Side-chain swaps in a nanobody against a bacterial GNAT acetyltransferase

The nanobody covers a patch of a bacterial GNAT family acetyltransferase where strands meet neighbouring helices and a loop rich in hydrophobic residues. Every structure and outcome here is a computed view of that interface, and none is a laboratory measurement.

Target sequence: MGRELVIHALSRAKDLGVRRVGIGMIAQDTELKDWYRRIGFTEGETKAFPHLPFGVTFMSYDLEKGMPKSRY

Starting nanobody, numbered sequentially along its chain: EVQLVESGGGLVQAGGFLRLSCELRGSISLSYALAWFRQAPGKEREFVAGMQSTSLYAEFVKGRFTISRDNAKSTVYLQMSSLKPEDTAIYFCARIDFDDSDGNGTPKTYWGRGTQVTVSS

Co-folded model of the target and the binder:
């Protein structure tokens, strides 16, 4: 998922009045966690699910703090 | 709706190779993983390989299989080599959606119909 696609999704969610956008990822994917963190997502819980062979880390973006800053 | 269509299965001799393909159709998800599972007769479905930004493999793979994707074709692949009779199974493509407006939901898994791989000795 590219940065522009994520920012577009956040913008659509904000236009719809959503306060928070949640996502998940394979827990071992530390590169992806860092990528989302740089956009402004905050790491939450890591959970196990019976039918998945990996833990799932959830991250969220708080839309009440505004859209991500791309520079400056 | 989300649809997954596997292809590339068949009959192959032990030691051979095979490439499975899975075409992805349907709605876009903000965050998801792609995976291959397999199920042999009389056994439970088991994980083979998965990817998001990096790849994860079941221990029995031992470097013999590689998961990859081509975003332009909306296709995920499983390149299989050094095939063994024990690899005989129906192979399923899966998409695991992590998206949840509440940020705490159970991941939703979408399955393909499967493609048969048969490895003869």
């Amino acid at each position: 998922m590219g940065r522009e696609l994520v920012i577009h999704a956040l913008s659509r969610a904000k236009d719809l009045g959503v306060r928070r956008v949640g996502i998940g990822m394979i827990a071992q994917d530390t590169e992806l966690k860092d990528w989302y963190r740089r956009i402004g997502f905050t790491e939450g819980e890591t959970k196990a699910f019976p039918h998945l062979p990996f833990g799932v880390t959830f991250m969220s973006y708080d839309l009440e703090k505004g859209m991500p800053k791309s520079r400056y | 709706e989300v649809q997954l269509v596997e292809s590339g299965g068949g009959l192959v001799q032990a030691g051979g190779f095979l490439r499975l393909s899975c075409e992805l159709r349907g709605s876009i998800s903000l965050s998801y993983a792609l995976a291959w599972f397999r199920q042999a007769p009389g056994k439970e479905r088991e994980f083979v390989a998965g990817m998001q930004s990096t790849s994860l493999y079941a221990e029995f793979v031992k470097g013999r299989f590689t998961i990859s994707r081509d975003n332009a074709k909306s296709t995920v692949y499983l390149q299989m080599s050094s095939l063994k009779p024990e690899d005989t199974a129906i192979y399923f493509c899966a998409r695991i959606d992590f998206d949840d407006s509440d940020g705490n939901g159970t991941p939703k898994t979408y399955w393909g119909r499967g493609t048969q791989v048969t490895v003869s000795s």

At the start, the binder's Ser31 in CDR1 and Gln52 in CDR2 hydrogen bond to the backbone of a target strand. Its CDR3 residues Ile96, Phe98, Thr106 and Pro107 lie against the target loop carrying Phe49, Leu52 and Phe54.

Does changing the binder's serine 53 to phenylalanine, threonine 54 to arginine and aspartate 102 to glutamate improve predicted binding? No, it is roughly neutral, and the starting design stays. Both new CDR2 residues reach target Glu31 and keep their backbone hydrogen bonds to target Asp29, but the serine's side-chain bond is lost. Glu102 in CDR3 only grazes the target.

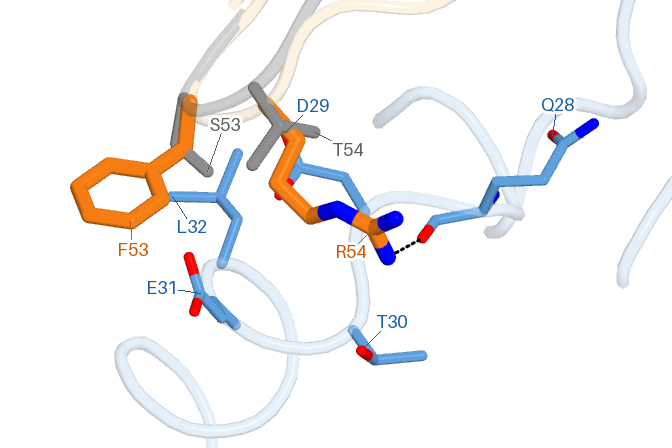
Serine 53 to phenylalanine and threonine 54 to arginine near target Asp29, Glu31 and Leu32, with old side chains gray, new ones orange and target residues blue. Dashes in these pictures mark polar contacts in a single prediction; the text follows the consensus of the predictions, so the two can differ.

What do serine 53 to arginine, glycine 105 to lysine and threonine 106 to tyrosine do to the strength of the complex? They are predicted to strengthen it, and this mutant becomes the best design so far. Arg53 stretches along the target helix at Glu31, Leu32 and Trp35. In CDR3, Lys105 rests on target Phe58, while Tyr106 keeps target Phe49 and adds a hydrogen bond to target His51. The longer side chains probably help by covering more surface, though no single swap can take the credit.

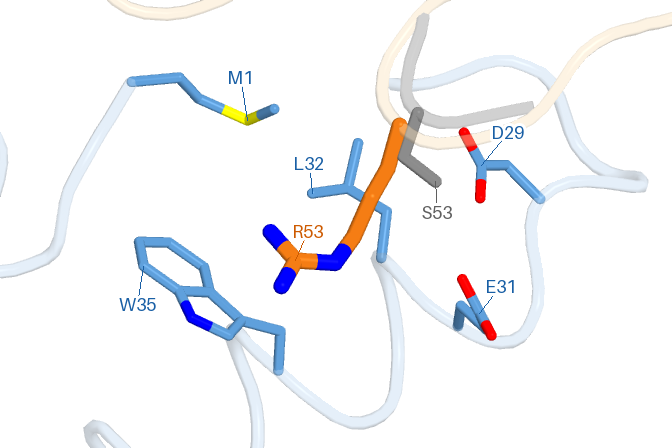
Serine 53 to arginine beside target Glu31, Leu32 and Trp35.

Does binding survive leucine 56 to tyrosine, aspartate 99 to leucine and aspartate 100 to glycine intact? No, it is predicted to weaken, and the swaps are dropped. Binder position 56 leaves target Phe54 for Ile26, Gln28 and the Asp29 backbone, while binder Thr54 loses its side-chain bond to Asp29. In CDR3, Leu99 gains target Gly22, Ile23 and Phe58, but Gly100 loses touch with the target.

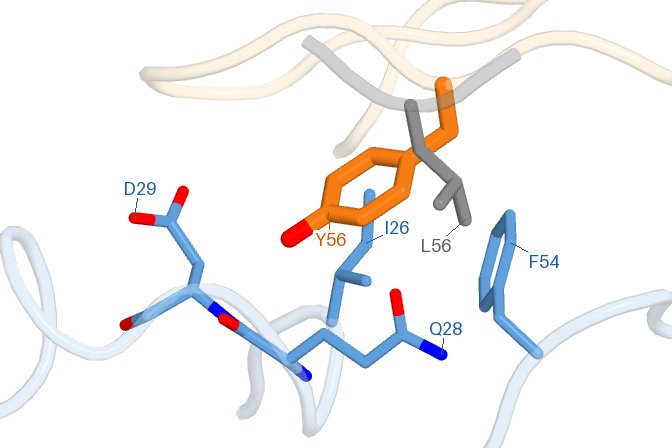
Leucine 56 to tyrosine among target Ile26, Gln28, Asp29 and Phe54.

Do serine 31 to lysine, isoleucine 96 to leucine and proline 107 to isoleucine improve binding? No, they make predicted binding worse. Lys31 forfeits the serine's hydrogen bond to the target Gly24 backbone, and neighbouring binder Leu30 leaves target Val6, Ala9 and Ile23. Both CDR3 replacements let go of target Leu52, and Ile107 lacks the proline's backbone bond to target His51. New contacts elsewhere, including a salt bridge from binder Arg53 to target Glu31, apparently cannot compensate.

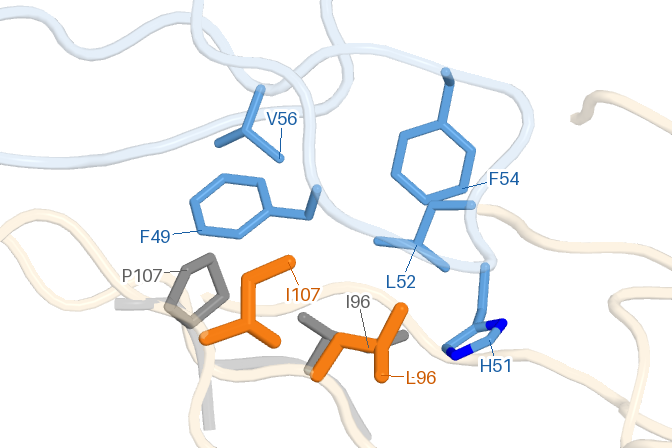
Proline 107 to isoleucine and isoleucine 96 to leucine near target Phe49, Leu52 and Phe54.

What do serine 31 to lysine, tyrosine 106 to tryptophan and threonine 109 to arginine do to the modelled strength of the complex? Nothing notable, so they are not kept. The same CDR1 contacts disappear, but Trp106 spreads over target Phe49, Pro50 and His51, and Arg109 bonds to the His51 backbone and touches target Leu52. Gains on this loop may offset the losses in CDR1.

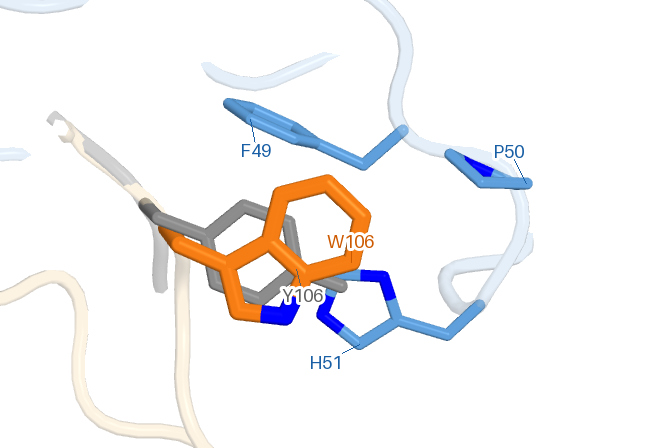
Tyrosine 106 to tryptophan beside target Phe49, Pro50 and His51.

Does binding survive leucine 56 to tyrosine and aspartate 100 to glycine intact? No, predicted binding weakens, this time with binder Asp99 unchanged. Tyr56 again abandons target Phe54, binder Thr54 again loses its side-chain bond to target Asp29, and Gly100 scarcely reaches target Gly22. The bulky ring may disturb CDR2, but its effect cannot be separated from the glycine's.

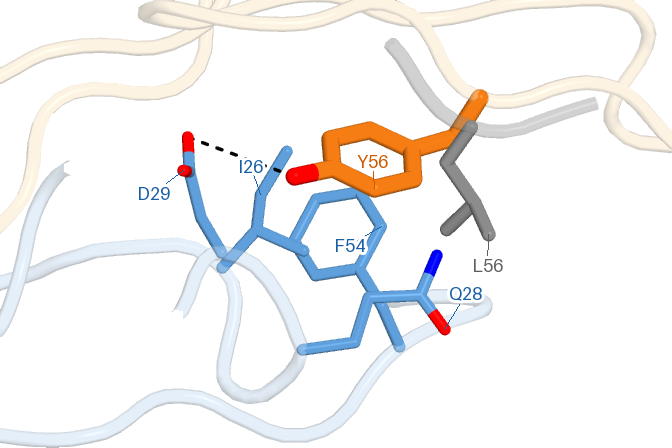
Leucine 56 to tyrosine with target Ile26, Gln28, Asp29 and Phe54.

Do leucine 30 to asparagine, glutamine 52 to lysine and phenylalanine 98 to methionine improve binding? No, predicted binding is far worse, and the nanobody cannot be placed reliably. Previously, Leu30 met target Val6, Ala9 and Ile23, Gln52 bonded to the target backbone at Gly24 and Ile26, and Phe98 covered target Gly24, Met25, Phe54 and Val56. Asparagine is polar, lysine cannot accept hydrogen bonds as glutamine does, and methionine has no ring, so any of them could be responsible.

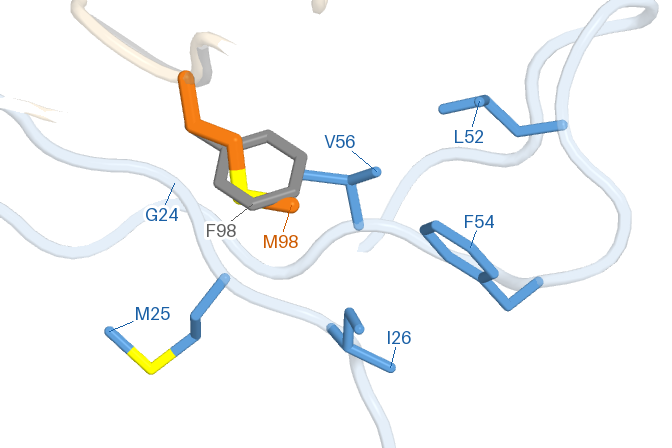
Phenylalanine 98 to methionine with target Gly24, Met25, Phe54 and Val56.

What do serine 31 to methionine and arginine 53 to threonine do to the complex? They are predicted to weaken it greatly. Met31 reaches target Tyr36, but binder positions 31 and 52 both lose their hydrogen bonds to target Gly24. The short Thr53 gives up target Leu32 and Trp35, so the hold on both strand and helix seems to suffer.

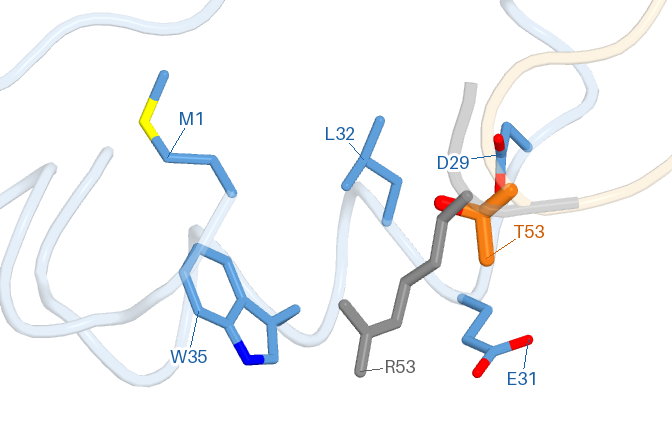
Arginine 53 to threonine beside target Glu31, Leu32 and Trp35.

Does binding survive aspartate 99 to leucine and proline 107 to alanine intact? Yes, and it is predicted to improve, making this the best design so far. The swapped residues explain little: Leu99 only brushes target Phe58, and Ala107 keeps target Phe49 while losing His51 and Leu52. Binder Tyr106 also loosens from that loop. However, binder Asp100 gains target Phe58 and binder Lys105 gains target Glu45, so CDR3 may settle more favorably against the strands.

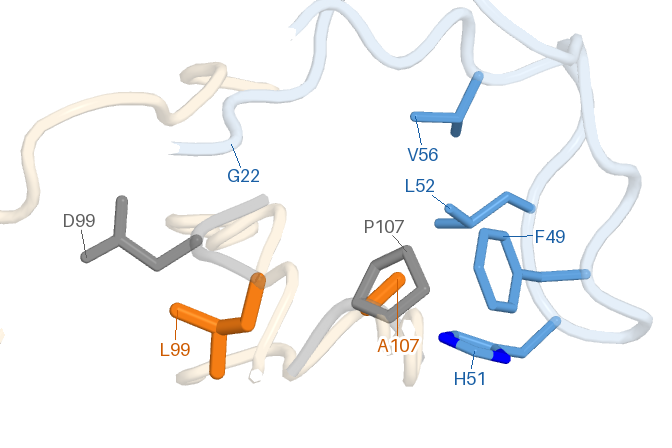
Proline 107 to alanine and aspartate 99 to leucine near target Gly22, Phe49 and Leu52.

Do isoleucine 96 to arginine, aspartate 102 to glutamate and tyrosine 106 to threonine improve binding? No, the prediction is far worse, with no dependable arrangement of the complex. Of the replaced residues, only Ile96 had a firm contact, with target Leu52. Putting a charge against that hydrophobic residue is a plausible cause, though it is not tested alone.

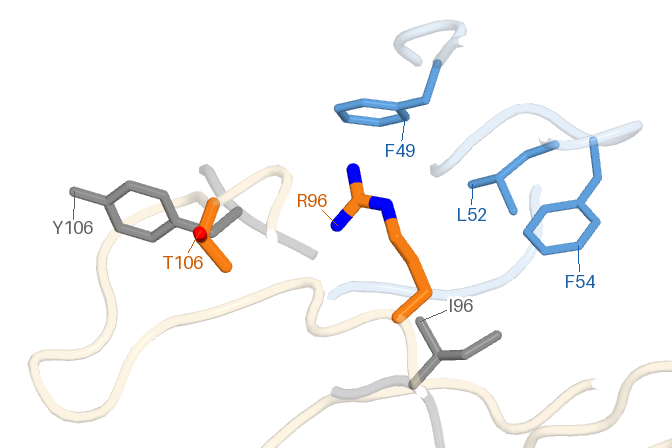
Isoleucine 96 to arginine and tyrosine 106 to threonine with target Phe49, Leu52 and Phe54.

What do glutamine 52 to serine, phenylalanine 98 to tryptophan and tyrosine 106 to phenylalanine do to the computed strength of the complex? They reduce it sharply. Ser52 loses the bonds to the target backbone at Gly24 and Ile26, probably because it is too short, and binder Arg53 and Thr54 lose their backbone bonds to target Asp29. Trp98 adds target Ile26 and Phe58, while Phe106 stays marginal. Wider aromatic contact apparently does not rescue a loosened CDR2.

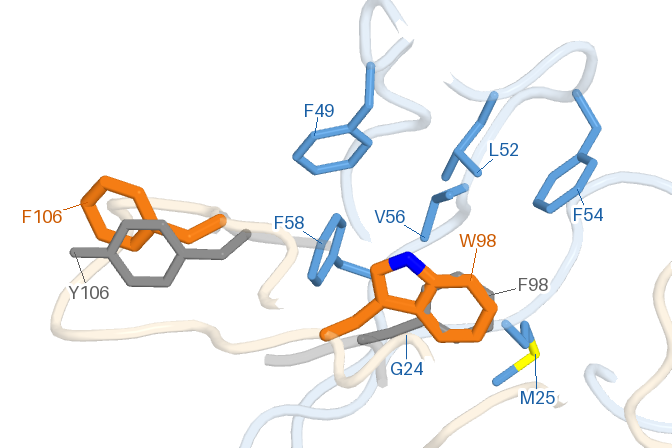
Phenylalanine 98 to tryptophan and tyrosine 106 to phenylalanine near target Met25, Phe49, Phe54 and Phe58.

Does binding survive methionine 51 to valine, leucine 99 to arginine and aspartate 100 to threonine intact? Yes, predicted binding is about the same, and the best design so far stands. Binder positions 51 and 99 only skim the target before and after. Thr100 keeps target Phe58 but loses Gly22 and a salt bridge to target Arg20, while binder Thr109 gains a hydrogen bond to target His51. The salt bridge therefore looks dispensable here.

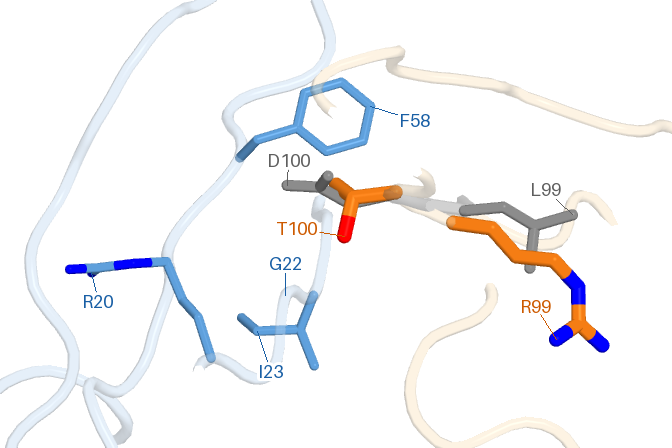
Aspartate 100 to threonine and leucine 99 to arginine near target Arg20, Gly22 and Phe58.

Do threonine 54 to histidine and alanine 107 to tryptophan improve binding? No, they are expected to make it much worse. His54 loses the threonine's backbone and side-chain bonds to target Asp29. Trp107 adds target Leu52, but binder Ala33 parts from target Ile26 and binder Arg53 from target Leu32. Either larger residue might push the nanobody out of position.

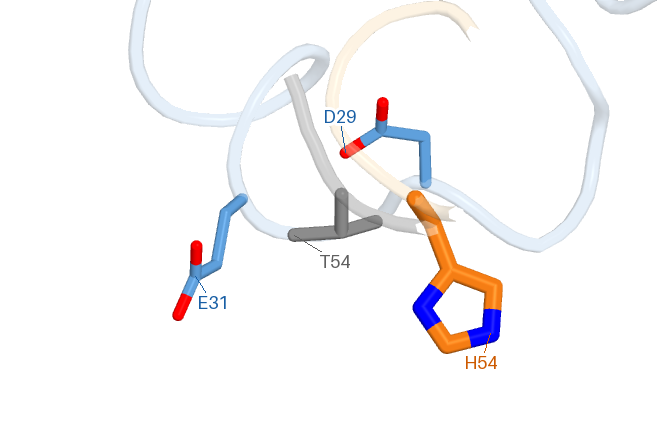
Threonine 54 to histidine beside target Asp29 and Glu31.

What do isoleucine 28 to leucine, leucine 56 to valine and phenylalanine 98 to histidine do to the complex? They weaken it severely in the prediction. Binder position 28 has no lasting contact either way. Val56 shifts from target Phe54 to Ile26, and the smaller, more polar His98 also releases Phe54 while keeping its strand contacts. Uncovering that target ring is a likely cost.

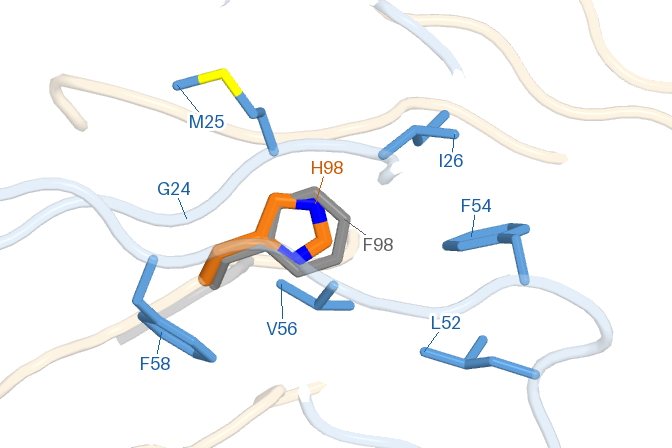
Phenylalanine 98 to histidine among target Gly24, Met25, Phe54 and Val56.

Does binding survive leucine 30 to tyrosine, threonine 54 to tryptophan and phenylalanine 98 to tyrosine intact? No, predicted binding falls steeply, leaving no trustworthy placement from which to read contacts. Tyr30 may crowd the leucine's site at target Met1, Ala9 and Ile23. Trp54 lacks the hydroxyl that bonded to target Asp29, and Tyr98 brings a hydroxyl into largely hydrophobic surroundings.

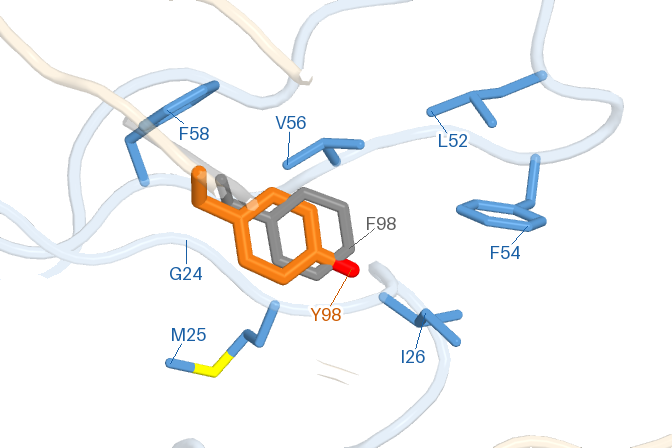
Phenylalanine 98 to tyrosine with target Gly24, Met25, Phe54 and Val56.

Do leucine 30 to tyrosine and arginine 53 to histidine improve binding? No, modelled binding is far worse. Tyr30 leaves target Met1, Ala9 and Ile23 and merely grazes Leu32. His53 gains a hydrogen bond to target Glu31 but no longer reaches Trp35. The lost nonpolar contact probably outweighs the new bond.

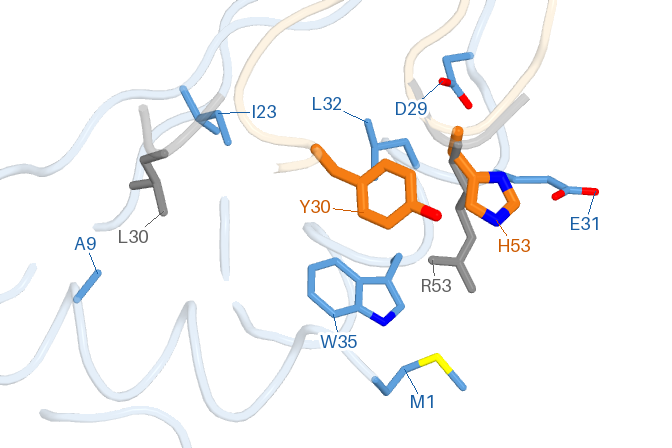
Arginine 53 to histidine and leucine 30 to tyrosine near target Ala9, Ile23, Glu31 and Trp35.

The best design overall carries serine 53 to arginine, aspartate 99 to leucine, glycine 105 to lysine, threonine 106 to tyrosine and proline 107 to alanine. It is predicted to bind far better than the start, with moderate confidence in the modelled interface.

Final sequence: EVQLVESGGGLVQAGGFLRLSCELRGSISLSYALAWFRQAPGKEREFVAGMQRTSLYAEFVKGRFTISRDNAKSTVYLQMSSLKPEDTAIYFCARIDFLDSDGNKYAKTYWGRGTQVTVSS

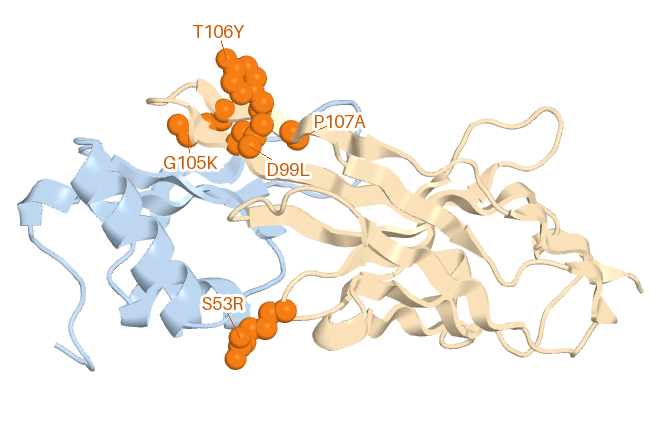
The whole final complex, with the target pale blue, the binder pale orange and side chains that differ from the start as orange spheres.

The predictions favor a binder that hydrogen bonds to the target strand and covers the hydrophobic surface around it, although grouped swaps leave each position's role an inference. The polar anchors are binder Ser31 and Gln52 on the strand's backbone and Thr54 at target Asp29. The preferred nonpolar residues are binder Leu30 by target Ile23, Ile96 on target Leu52, and Leu56 and Phe98 around target Phe54. A long arginine at binder position 53 suits the helix, and CDR3 does best with Leu99, Lys105, Tyr106 and a small Ala107 together.

Binder positions 51, 99, 102 and 106 appear to tolerate some variety. The predictions argue against mutants that replace the binder's Gln52 or Phe98, put polar or aromatic residues at 30 or a charge at 96, draw position 56 away from target Phe54, or break the CDR2 backbone bonds to target Asp29.